The antibody Fv in this run covered a mostly helical surface of cytochrome c-554 (cycF) from Cereibacter sphaeroides, where small alanines and glycines lie among longer charged and polar side chains. All structures and binding effects described here were computed, not measured.

Target sequence: QDARQIERMIEGRHGLMTLMAHELGKLGGMAKEETPYDAEVAGKAASNLSALASVISPELFPKGSAVGEAEDSEALPAIWEKPDDFAQKISGMEEAAAKMQAAAGTDLASLQGAMRDLGAACGSCHETYRQKD

Starting Fv: VH: QVQLVESGGGVVQPGRSLRLSCTASGFTFSSYTVHWVRQAPGKGLEWVAAIWYDGSKKYYAESVKGRFTISRDNSKNILFLQMDSLRLEDTAVYYCARGDYIWGSYRSYYFDYWGQGTLVTFSS VL: DIQMTQSPSSVSASVGDRVTITCRASQGISNYLAWYQQKPGKAPKLLIYAASSLESGVPSRFSGSGSGSDFTLTISSLQPEDFATYYCQQYYSFPLTFGGGTKVEHK

Predicted starting complex, target first:
Amino acid sequence: QDARQIERMIEGRHGLMTLMAHELGKLGGMAKEETPYDAEVAGKAASNLSALASVISPELFPKGSAVGEAEDSEALPAIWEKPDDFAQKISGMEEAAAKMQAAAGTDLASLQGAMRDLGAACGSCHETYRQKD
Amino acid sequence: QVQLVESGGGVVQPGRSLRLSCTASGFTFSSYTVHWVRQAPGKGLEWVAAIWYDGSKKYYAESVKGRFTISRDNSKNILFLQMDSLRLEDTAVYYCARGDYIWGSYRSYYFDYWGQGTLVTFSS
Amino acid sequence: DIQMTQSPSSVSASVGDRVTITCRASQGISNYLAWYQQKPGKAPKLLIYAASSLESGVPSRFSGSGSGSDFTLTISSLQPEDFATYYCQQYYSFPLTFGGGTKVEHK
């Protein structure tokens, strides 16, 4: 039961991150001017991203689910060694997503400024807590 | 906490050279475009130079082209400004400032964090 | 180069006053405009980006408006800590340029 639950949490957080990357891809494409700015698409993507960020919780990172402990995990042991810093990084991602939600539907320049902060928040967390390829 | 700390300012003679440094901490320095901005005493702000996150592109204000060189060492988190052929009009507090993330992909060329500055002045 | 003209150069105001500062660009710059606050002996602090978007941690009494070439920074009810010099900055194109500044000072 515990091993099955660990596998479900790893699958769940992988899916969560994949959906977040999907929404980030839409916002990033507009920010880089690779796709046309569309306020409704941007607003929806930002709303979805904010909702997805709010689901990140300690439940998705049970002990025993680190890389090397569980199959298919990319989560570094630092998550459990520095729980306060990990929580701060998650809070930073939630704050940056909220900023994007407020800015994305306004205009391209507002989206670009919020993406600057959101990109940095995502990178900061992965630099410390995700196994690198 | 993001920090930018400038050093290397001082009193110099016209025509001489000076090298400013800016040490960055609390963020991934190698992912940001960084800038030098100066302010002459009692005057407004003047942008001086920019360097892309990876050092691949550099931009200069016309007033300093050919005399100043911006550079960075991403392994040490240091931004530099080499100032050659200094003139009296270069008298200013020099700030380093954090700009856009990943070489302007987001076209966000405004400055969210600044150092406290280092003063460059001249002796007669 | 894009010239940024701020007005007024100074304004005398009292706590509680509504203060309006304008910035005009010499050509259209869309919404690529930022506002900064600077107190004596300190580095500038970012207030607003993209003409109207409030930077995190900046009080809501600050607001920005405008697009194209004419922009406004408004302080809805001046507080004692708001006496400072304010700068606009365009980031539409290099070279990046600032306005000349507006000093908000005690009446």

Binder residues carry H: or L: for the heavy or light chain, and target residues have no prefix. Numbering is sequential along each chain.

In the starting model, CDR-H3 surrounded R116 with backbone hydrogen bonds, aromatic packing and a salt bridge from H:D112. The light chain covered K99 and the stretch from D107 to G113, while H:T28 hydrogen-bonded to E127. A script made each mutant from the current lead, initially this design.

The first mutant was H:S31->R + H:T33->G + L:N31->S. Neither CDR-H1 residue had a steady target contact, while L:N31 in CDR-L1 hydrogen-bonded to D107. Predicted binding was far weaker. The mutant could not be placed reliably on the target, so no single mutation could be blamed.

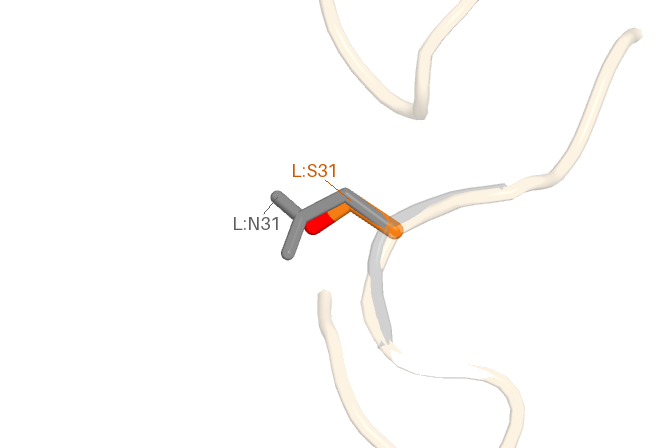
L:N31->S, with the old binder laid onto the new pose, the old side chain gray and the new one orange; target residues, blue in close-ups, are too distant to appear. Each close-up shows one of several predicted models, with close polar atoms joined by dashes; the text goes by what most predictions agree on, which may be fewer bonds.

H:Y101->W + L:Y49->G changed a CDR-H3 tyrosine lying against R116, G119 and A120, and a framework tyrosine covering K99, S110 and G113. Predicted affinity was far lower, and the binding geometry became uncertain. A bulkier ring may have fitted poorly, or glycine may have left a gap under the light chain.

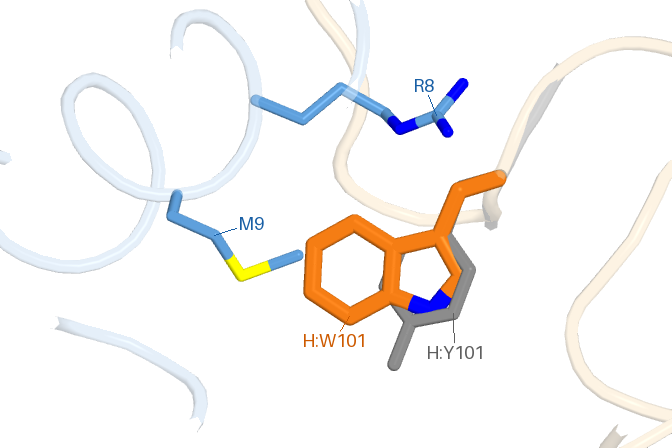
H:Y101->W, with the old binder laid onto the new pose and target residues R8 and M9.

H:Y101->F + L:N31->S removed the hydroxyl from that same CDR-H3 ring and shortened the partner of D107. Predicted affinity was slightly higher, and this became the current lead. Phenylalanine kept the packing on R116, G119 and A120, and serine still bonded to D107, although H:R98 lost a backbone hydrogen bond to R116. The contacts did not clearly explain the gain.

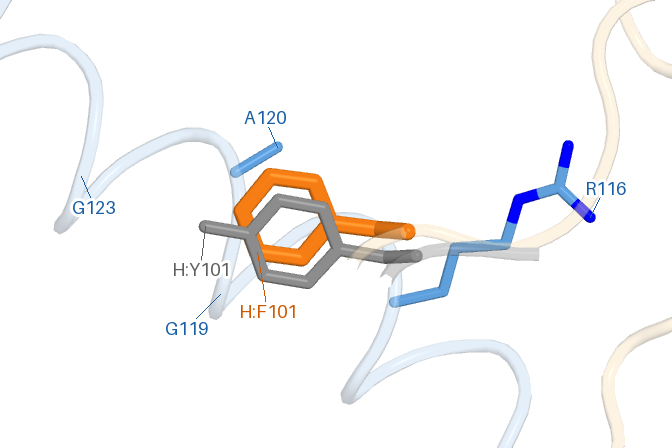
H:Y101->F beside R116, G119, A120 and G123.

H:D100->W + H:Y110->E altered two CDR-H3 residues near R116: the aspartate grazed it, while the tyrosine packed against it and bonded to it through the backbone. The pair gave far weaker predicted binding and no dependable pose. Glutamate might seem a natural partner for arginine, but it probably could not replace the broad ring. The added tryptophan could also have disturbed the loop.

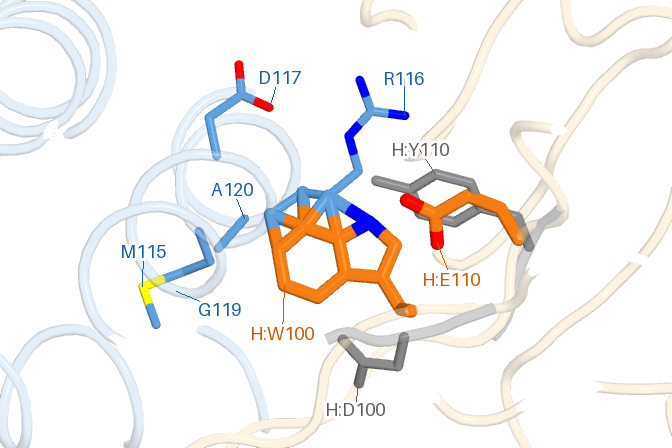
H:D100->W + H:Y110->E, with the old binder laid onto the new pose, near M115, R116 and D117.

In H:S108->Q + H:D112->Y, the serine had hydrogen-bonded to the Q112 backbone and held R116 through packing and a backbone bond, and the aspartate had formed the salt bridge to R116. Predicted affinity fell far below the current lead's. No trustworthy pose emerged, but lost charge pairing and crowding at a small residue's site were both plausible causes.

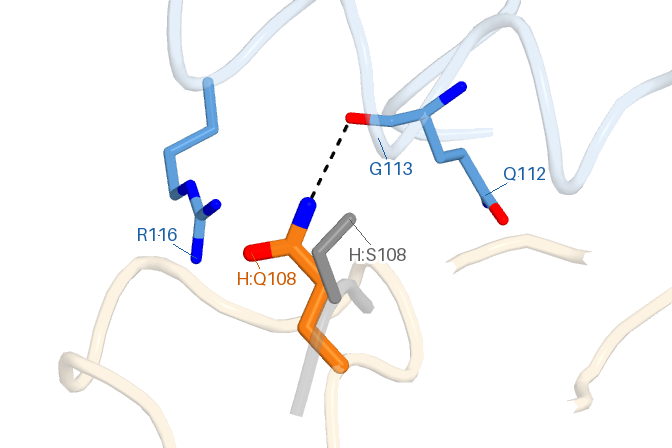
H:S108->Q beside Q112, G113 and R116.

H:F101->Y + L:S53->H restored the tyrosine over R116, G119 and A120 and replaced a CDR-L2 serine bonded to S110. Predicted binding was slightly stronger, and both mutations were carried forward. Tyrosine packed as phenylalanine had. Histidine kept the hydrogen bond and added packing on A103 and S110, which may have helped.

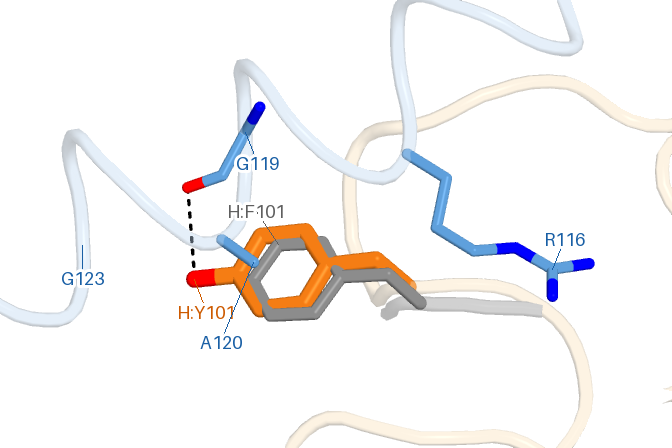
H:F101->Y beside R116, G119, A120 and G123.

Next came H:W103->H + L:Y32->H. The CDR-H3 tryptophan had no persistent contact, while the CDR-L1 tyrosine rested on A109 and hydrogen-bonded to Q112. Predicted affinity was essentially unchanged, so the current lead stayed. L:H32 reproduced both contacts, suggesting that a smaller polar ring could do the same job.

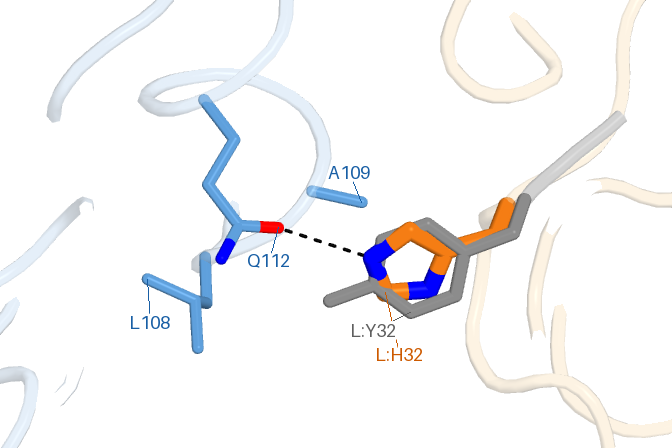
L:Y32->H beside L108, A109 and Q112.

L:H53->S + L:S56->R removed the histidine on A103 and S110 and lengthened a CDR-L2 serine that had no steady partner. Predicted binding stayed about level, and neither mutation was kept. L:S53 retained only the S110 hydrogen bond, while L:R56 packed against E95 and formed a salt bridge. The bridge may have offset lost packing, or simply been worth little at the edge of the site.

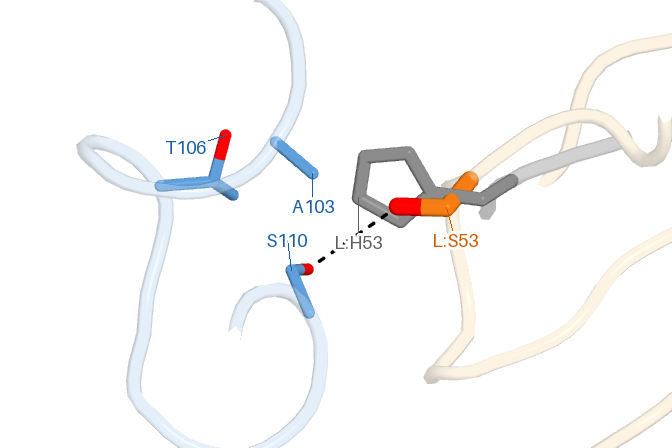
L:H53->S beside A103, T106 and S110.

L:A50->G + L:H53->S paired the same reversion with removal of a CDR-L2 methyl group that sat on A109 and S110. With slightly higher predicted affinity, this mutant became the current lead. Glycine only brushed D107, A109 and S110, and serine kept its bond to S110. Packing appeared elsewhere, with H:Y106 on Q112, H:Y110 on G113 and L:Y49 on S110, so the smaller residues perhaps let the Fv settle differently.

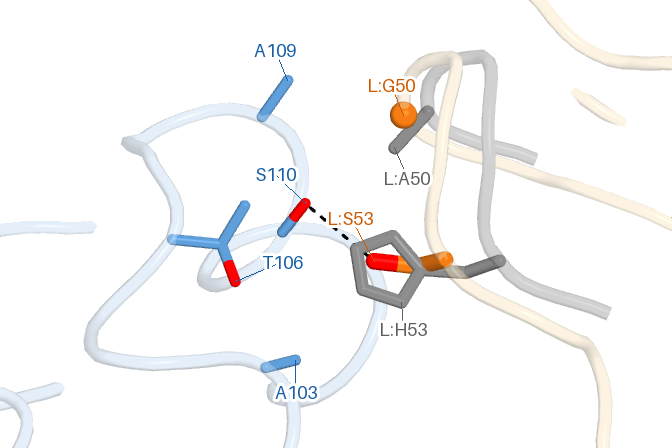
L:A50->G + L:H53->S beside A103, T106, A109 and S110.

L:S30->N + L:G50->A changed a CDR-L1 serine with no lasting contact and the glycine that skimmed the target. There was no appreciable change in predicted binding, and the current lead stood. Asparagine found no partner. Alanine regained its packing on A109 and S110, but H:Y110 lost its hold on G113, possibly an even trade.

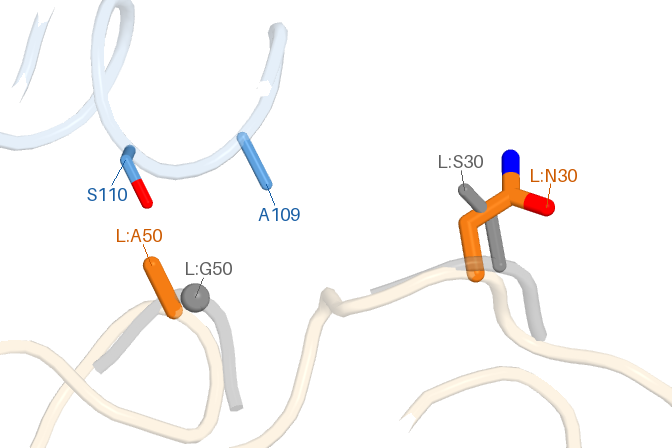
L:S30->N + L:G50->A with A109 and S110.

The single mutation H:Y32->L replaced a CDR-H1 tyrosine that made only glancing contact with A120. Predicted binding was far weaker, with no reliable placement of the Fv. So slight a contact could not explain the loss. The ring may instead have supported the neighbouring heavy-chain loops.

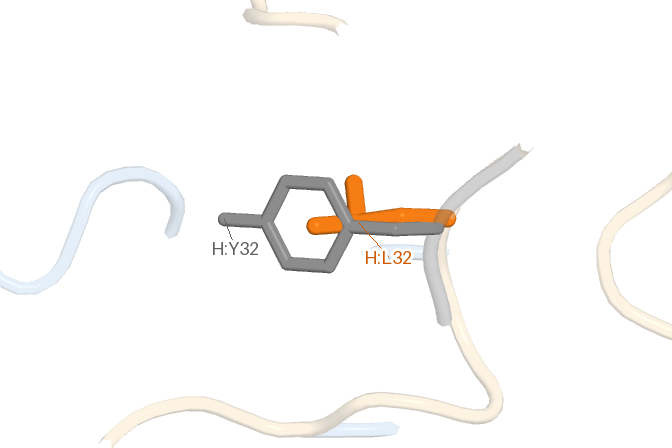
H:Y32->L, with the old binder laid onto the new pose and no target residue near enough to draw.

H:G99->D + L:G50->A replaced a CDR-H3 glycine whose backbone bonded to R116, along with the glycine near A109 and S110. Predicted affinity was far lower, and the pose was uncertain. Since L:A50 had been tolerated before, suspicion fell on the aspartate, whose side chain may have crowded or reshaped the loop around R116.

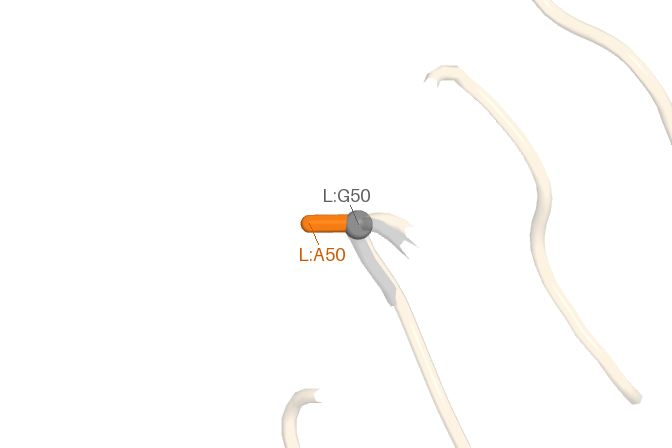
L:G50->A, with the old binder laid onto the new pose and no target residue near enough to draw.

H:S31->R + L:G50->A + L:S53->N involved a serine with no steady contact, the same light-chain glycine, and the serine bonded to S110. Predicted affinity was about the same, and the mutant was set aside. Arginine formed a salt bridge with E127, alanine packed on A109 and S110, and asparagine bonded to S110. Hydrogen bonds from H:T28 to E127, H:G99 to R116 and H:Y101 to G119 disappeared, perhaps cancelling the gains.

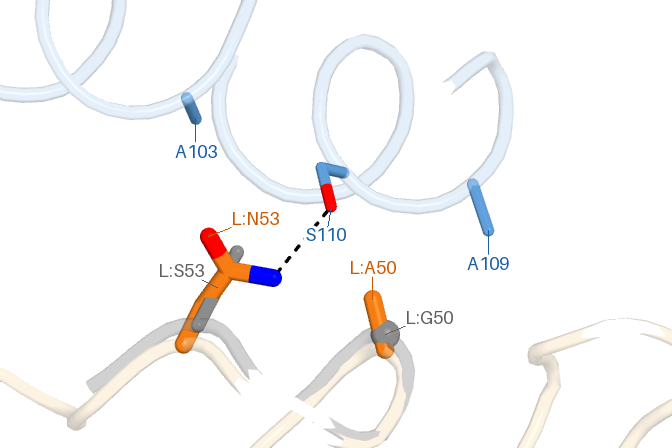
L:G50->A + L:S53->N beside A103, A109 and S110.

L:S30->Y + L:G50->A put a ring at the unengaged CDR-L1 position and again replaced the lightly touching glycine. Predicted binding was comparable to that of the current lead, which was retained. Alanine returned to A109 and S110, but tyrosine made no steady contact. L:S30 seemed poorly placed for reaching the target.

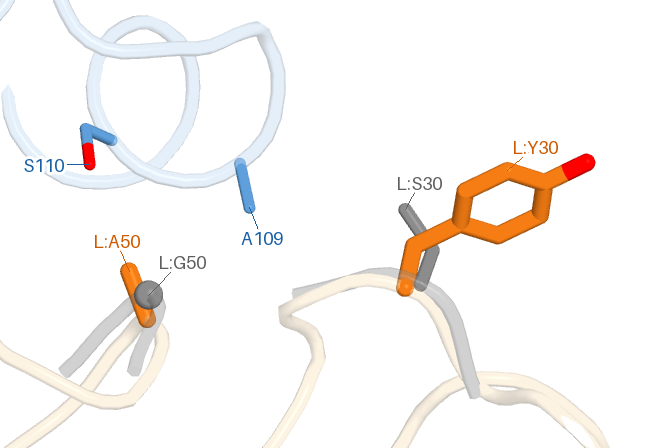
L:S30->Y + L:G50->A with A109 and S110.

In H:S108->T + L:G50->A + L:S56->T, the heavy-chain serine had bonded to the Q112 backbone and, through its own backbone, to R116. L:G50 had skimmed D107, A109 and S110, and L:S56 had grazed K99. Predicted binding was slightly stronger, and all three were kept. H:T108 exchanged the Q112 hydrogen bond for packing on Q112 and R116 while preserving the backbone bond. L:A50 packed as before, and L:T56 still only grazed K99. The added methyl at H:T108 was a plausible contributor, though it was not tested alone.

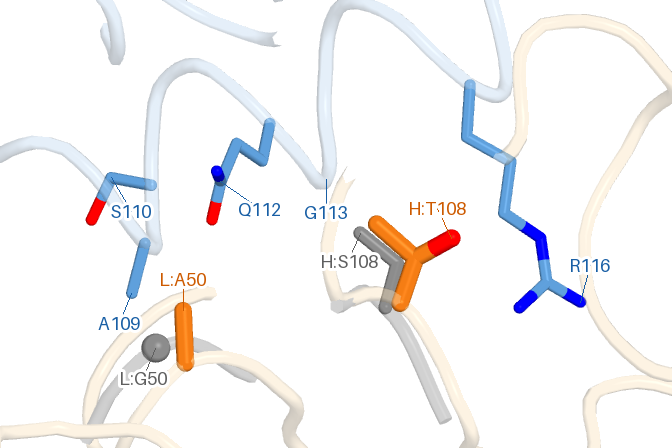
H:S108->T + L:G50->A beside A109, S110, Q112, G113 and R116.

H:T33->N + L:S53->N changed a threonine without a steady contact and a serine that by now scarcely reached S110. The result was slightly higher predicted affinity and a new current lead. L:N53 both bonded to and packed on S110, probably helped by its greater reach. H:N33 stayed off the target, but an indirect effect was possible, and H:D100 now packed on R116.

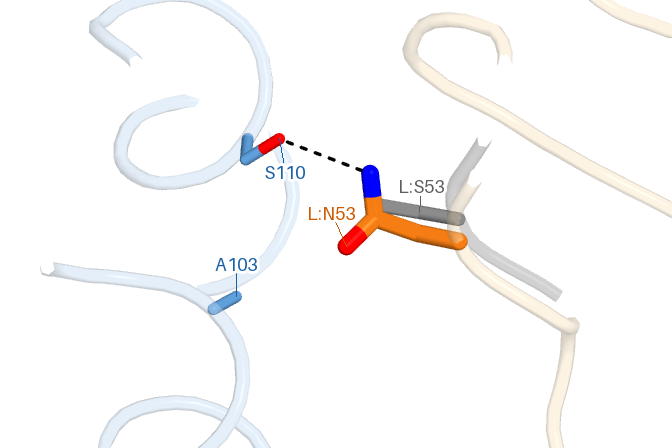
L:S53->N beside A103 and S110.

H:R98->T + H:S105->T replaced a CDR-H3 arginine that just touched R116 and a serine in the same loop with no stable contact. Predicted binding was slightly weaker. H:T98 had no steady partner, while H:T105 packed on Q112 and M115. H:Y106 lost its packing on A31 and K32, and H:D100 on R116, suggesting that the loop gained new contacts at the expense of existing ones.

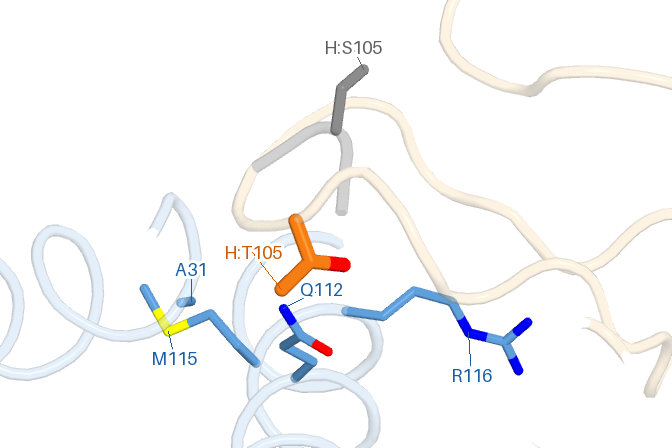
H:S105->T beside A31, Q112, M115 and R116.

H:S31->R + H:R98->T + H:S105->T repeated those mutations and added arginine at the unengaged CDR-H1 serine. Predicted affinity was plainly lower than the current lead's. Neither threonine held a contact. H:R31 again bridged to E127 while H:T28 lost its bond there, and this time the arginine also lay near K132. Repulsion from that lysine may have added to the cost.

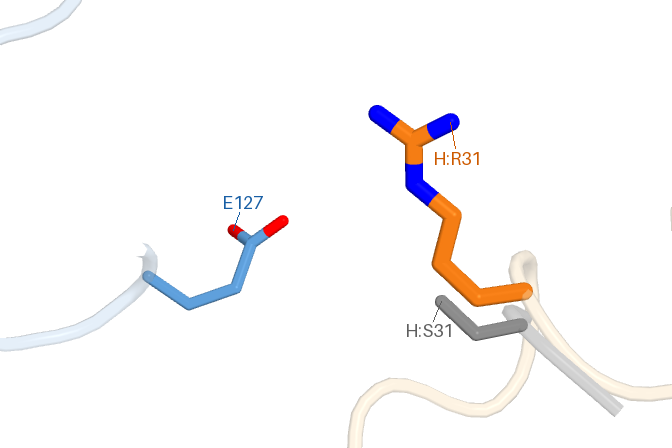
H:S31->R beside E127.

L:Y49->F removed the hydroxyl from the framework ring lying on K99 and G113. Predicted binding was slightly stronger, and the mutation was kept. Phenylalanine preserved both contacts, while H:Y110 regained a hydrogen bond to the G113 backbone and L:A50 its packing on S110. The ring apparently sufficed, and losing the hydroxyl may have let its neighbours sit closer.

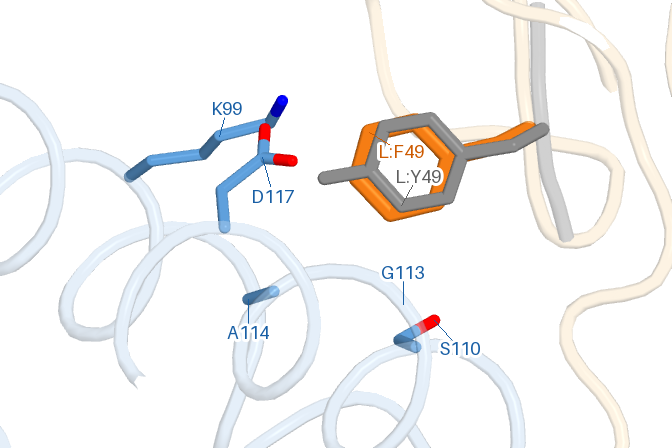
L:Y49->F beside K99, S110, G113, A114 and D117.

That mutant was the best design overall, differing from the start by H:T33->N + H:S108->T + L:N31->S + L:Y49->F + L:S53->N. Each accepted step was slight, but the final predicted affinity was far higher than at the start, and the interface was modelled with confidence.

Final Fv: VH: QVQLVESGGGVVQPGRSLRLSCTASGFTFSSYNVHWVRQAPGKGLEWVAAIWYDGSKKYYAESVKGRFTISRDNSKNILFLQMDSLRLEDTAVYYCARGDYIWGSYRTYYFDYWGQGTLVTFSS VL: DIQMTQSPSSVSASVGDRVTITCRASQGISSYLAWYQQKPGKAPKLLIFAASNLETGVPSRFSGSGSGSDFTLTISSLQPEDFATYYCQQYYSFPLTFGGGTKVEHK

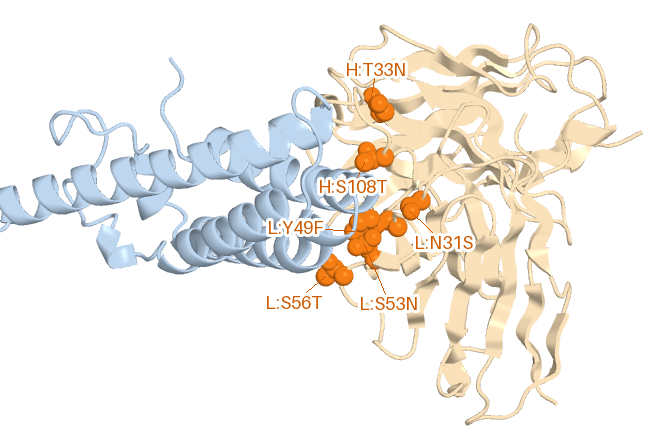
The final complex, with the target pale blue, the binder pale orange and side chains that differ from the start as orange spheres.

Taken together, the predictions favored a binder that enclosed R116, with backbone hydrogen bonds from H:G99, H:T108 and H:Y110, a ring at H:Y110 and a carboxylate at H:D112. They favored aromatic side chains over the target's small helical residues: tyrosine or phenylalanine at H:101 on G119 and A120, phenylalanine at L:49 on G113 and K99, and a polar ring at L:32 on A109 and Q112. H:Y106 extended the packing to A31, K32 and M115. Compact residues suited the closer approaches, with threonine at H:108 and alanine or glycine at L:50. Around these, short polar side chains paired L:S31 with D107, L:N53 with S110 and H:T28 with E127, while L:E55 matched the charge of K99.

The predictions gave no net reward to mutants with new arginine salt bridges to E95 or E127. They disfavored leucine at H:Y32, despite that tyrosine's minimal target contact. They also disfavored combinations that stripped the ring from L:49 or put new bulk or charge into CDR-H3 around R116, although the individual culprits were not isolated. On this surface, stronger predicted binding came from modest changes that left the enclosure of R116 in place.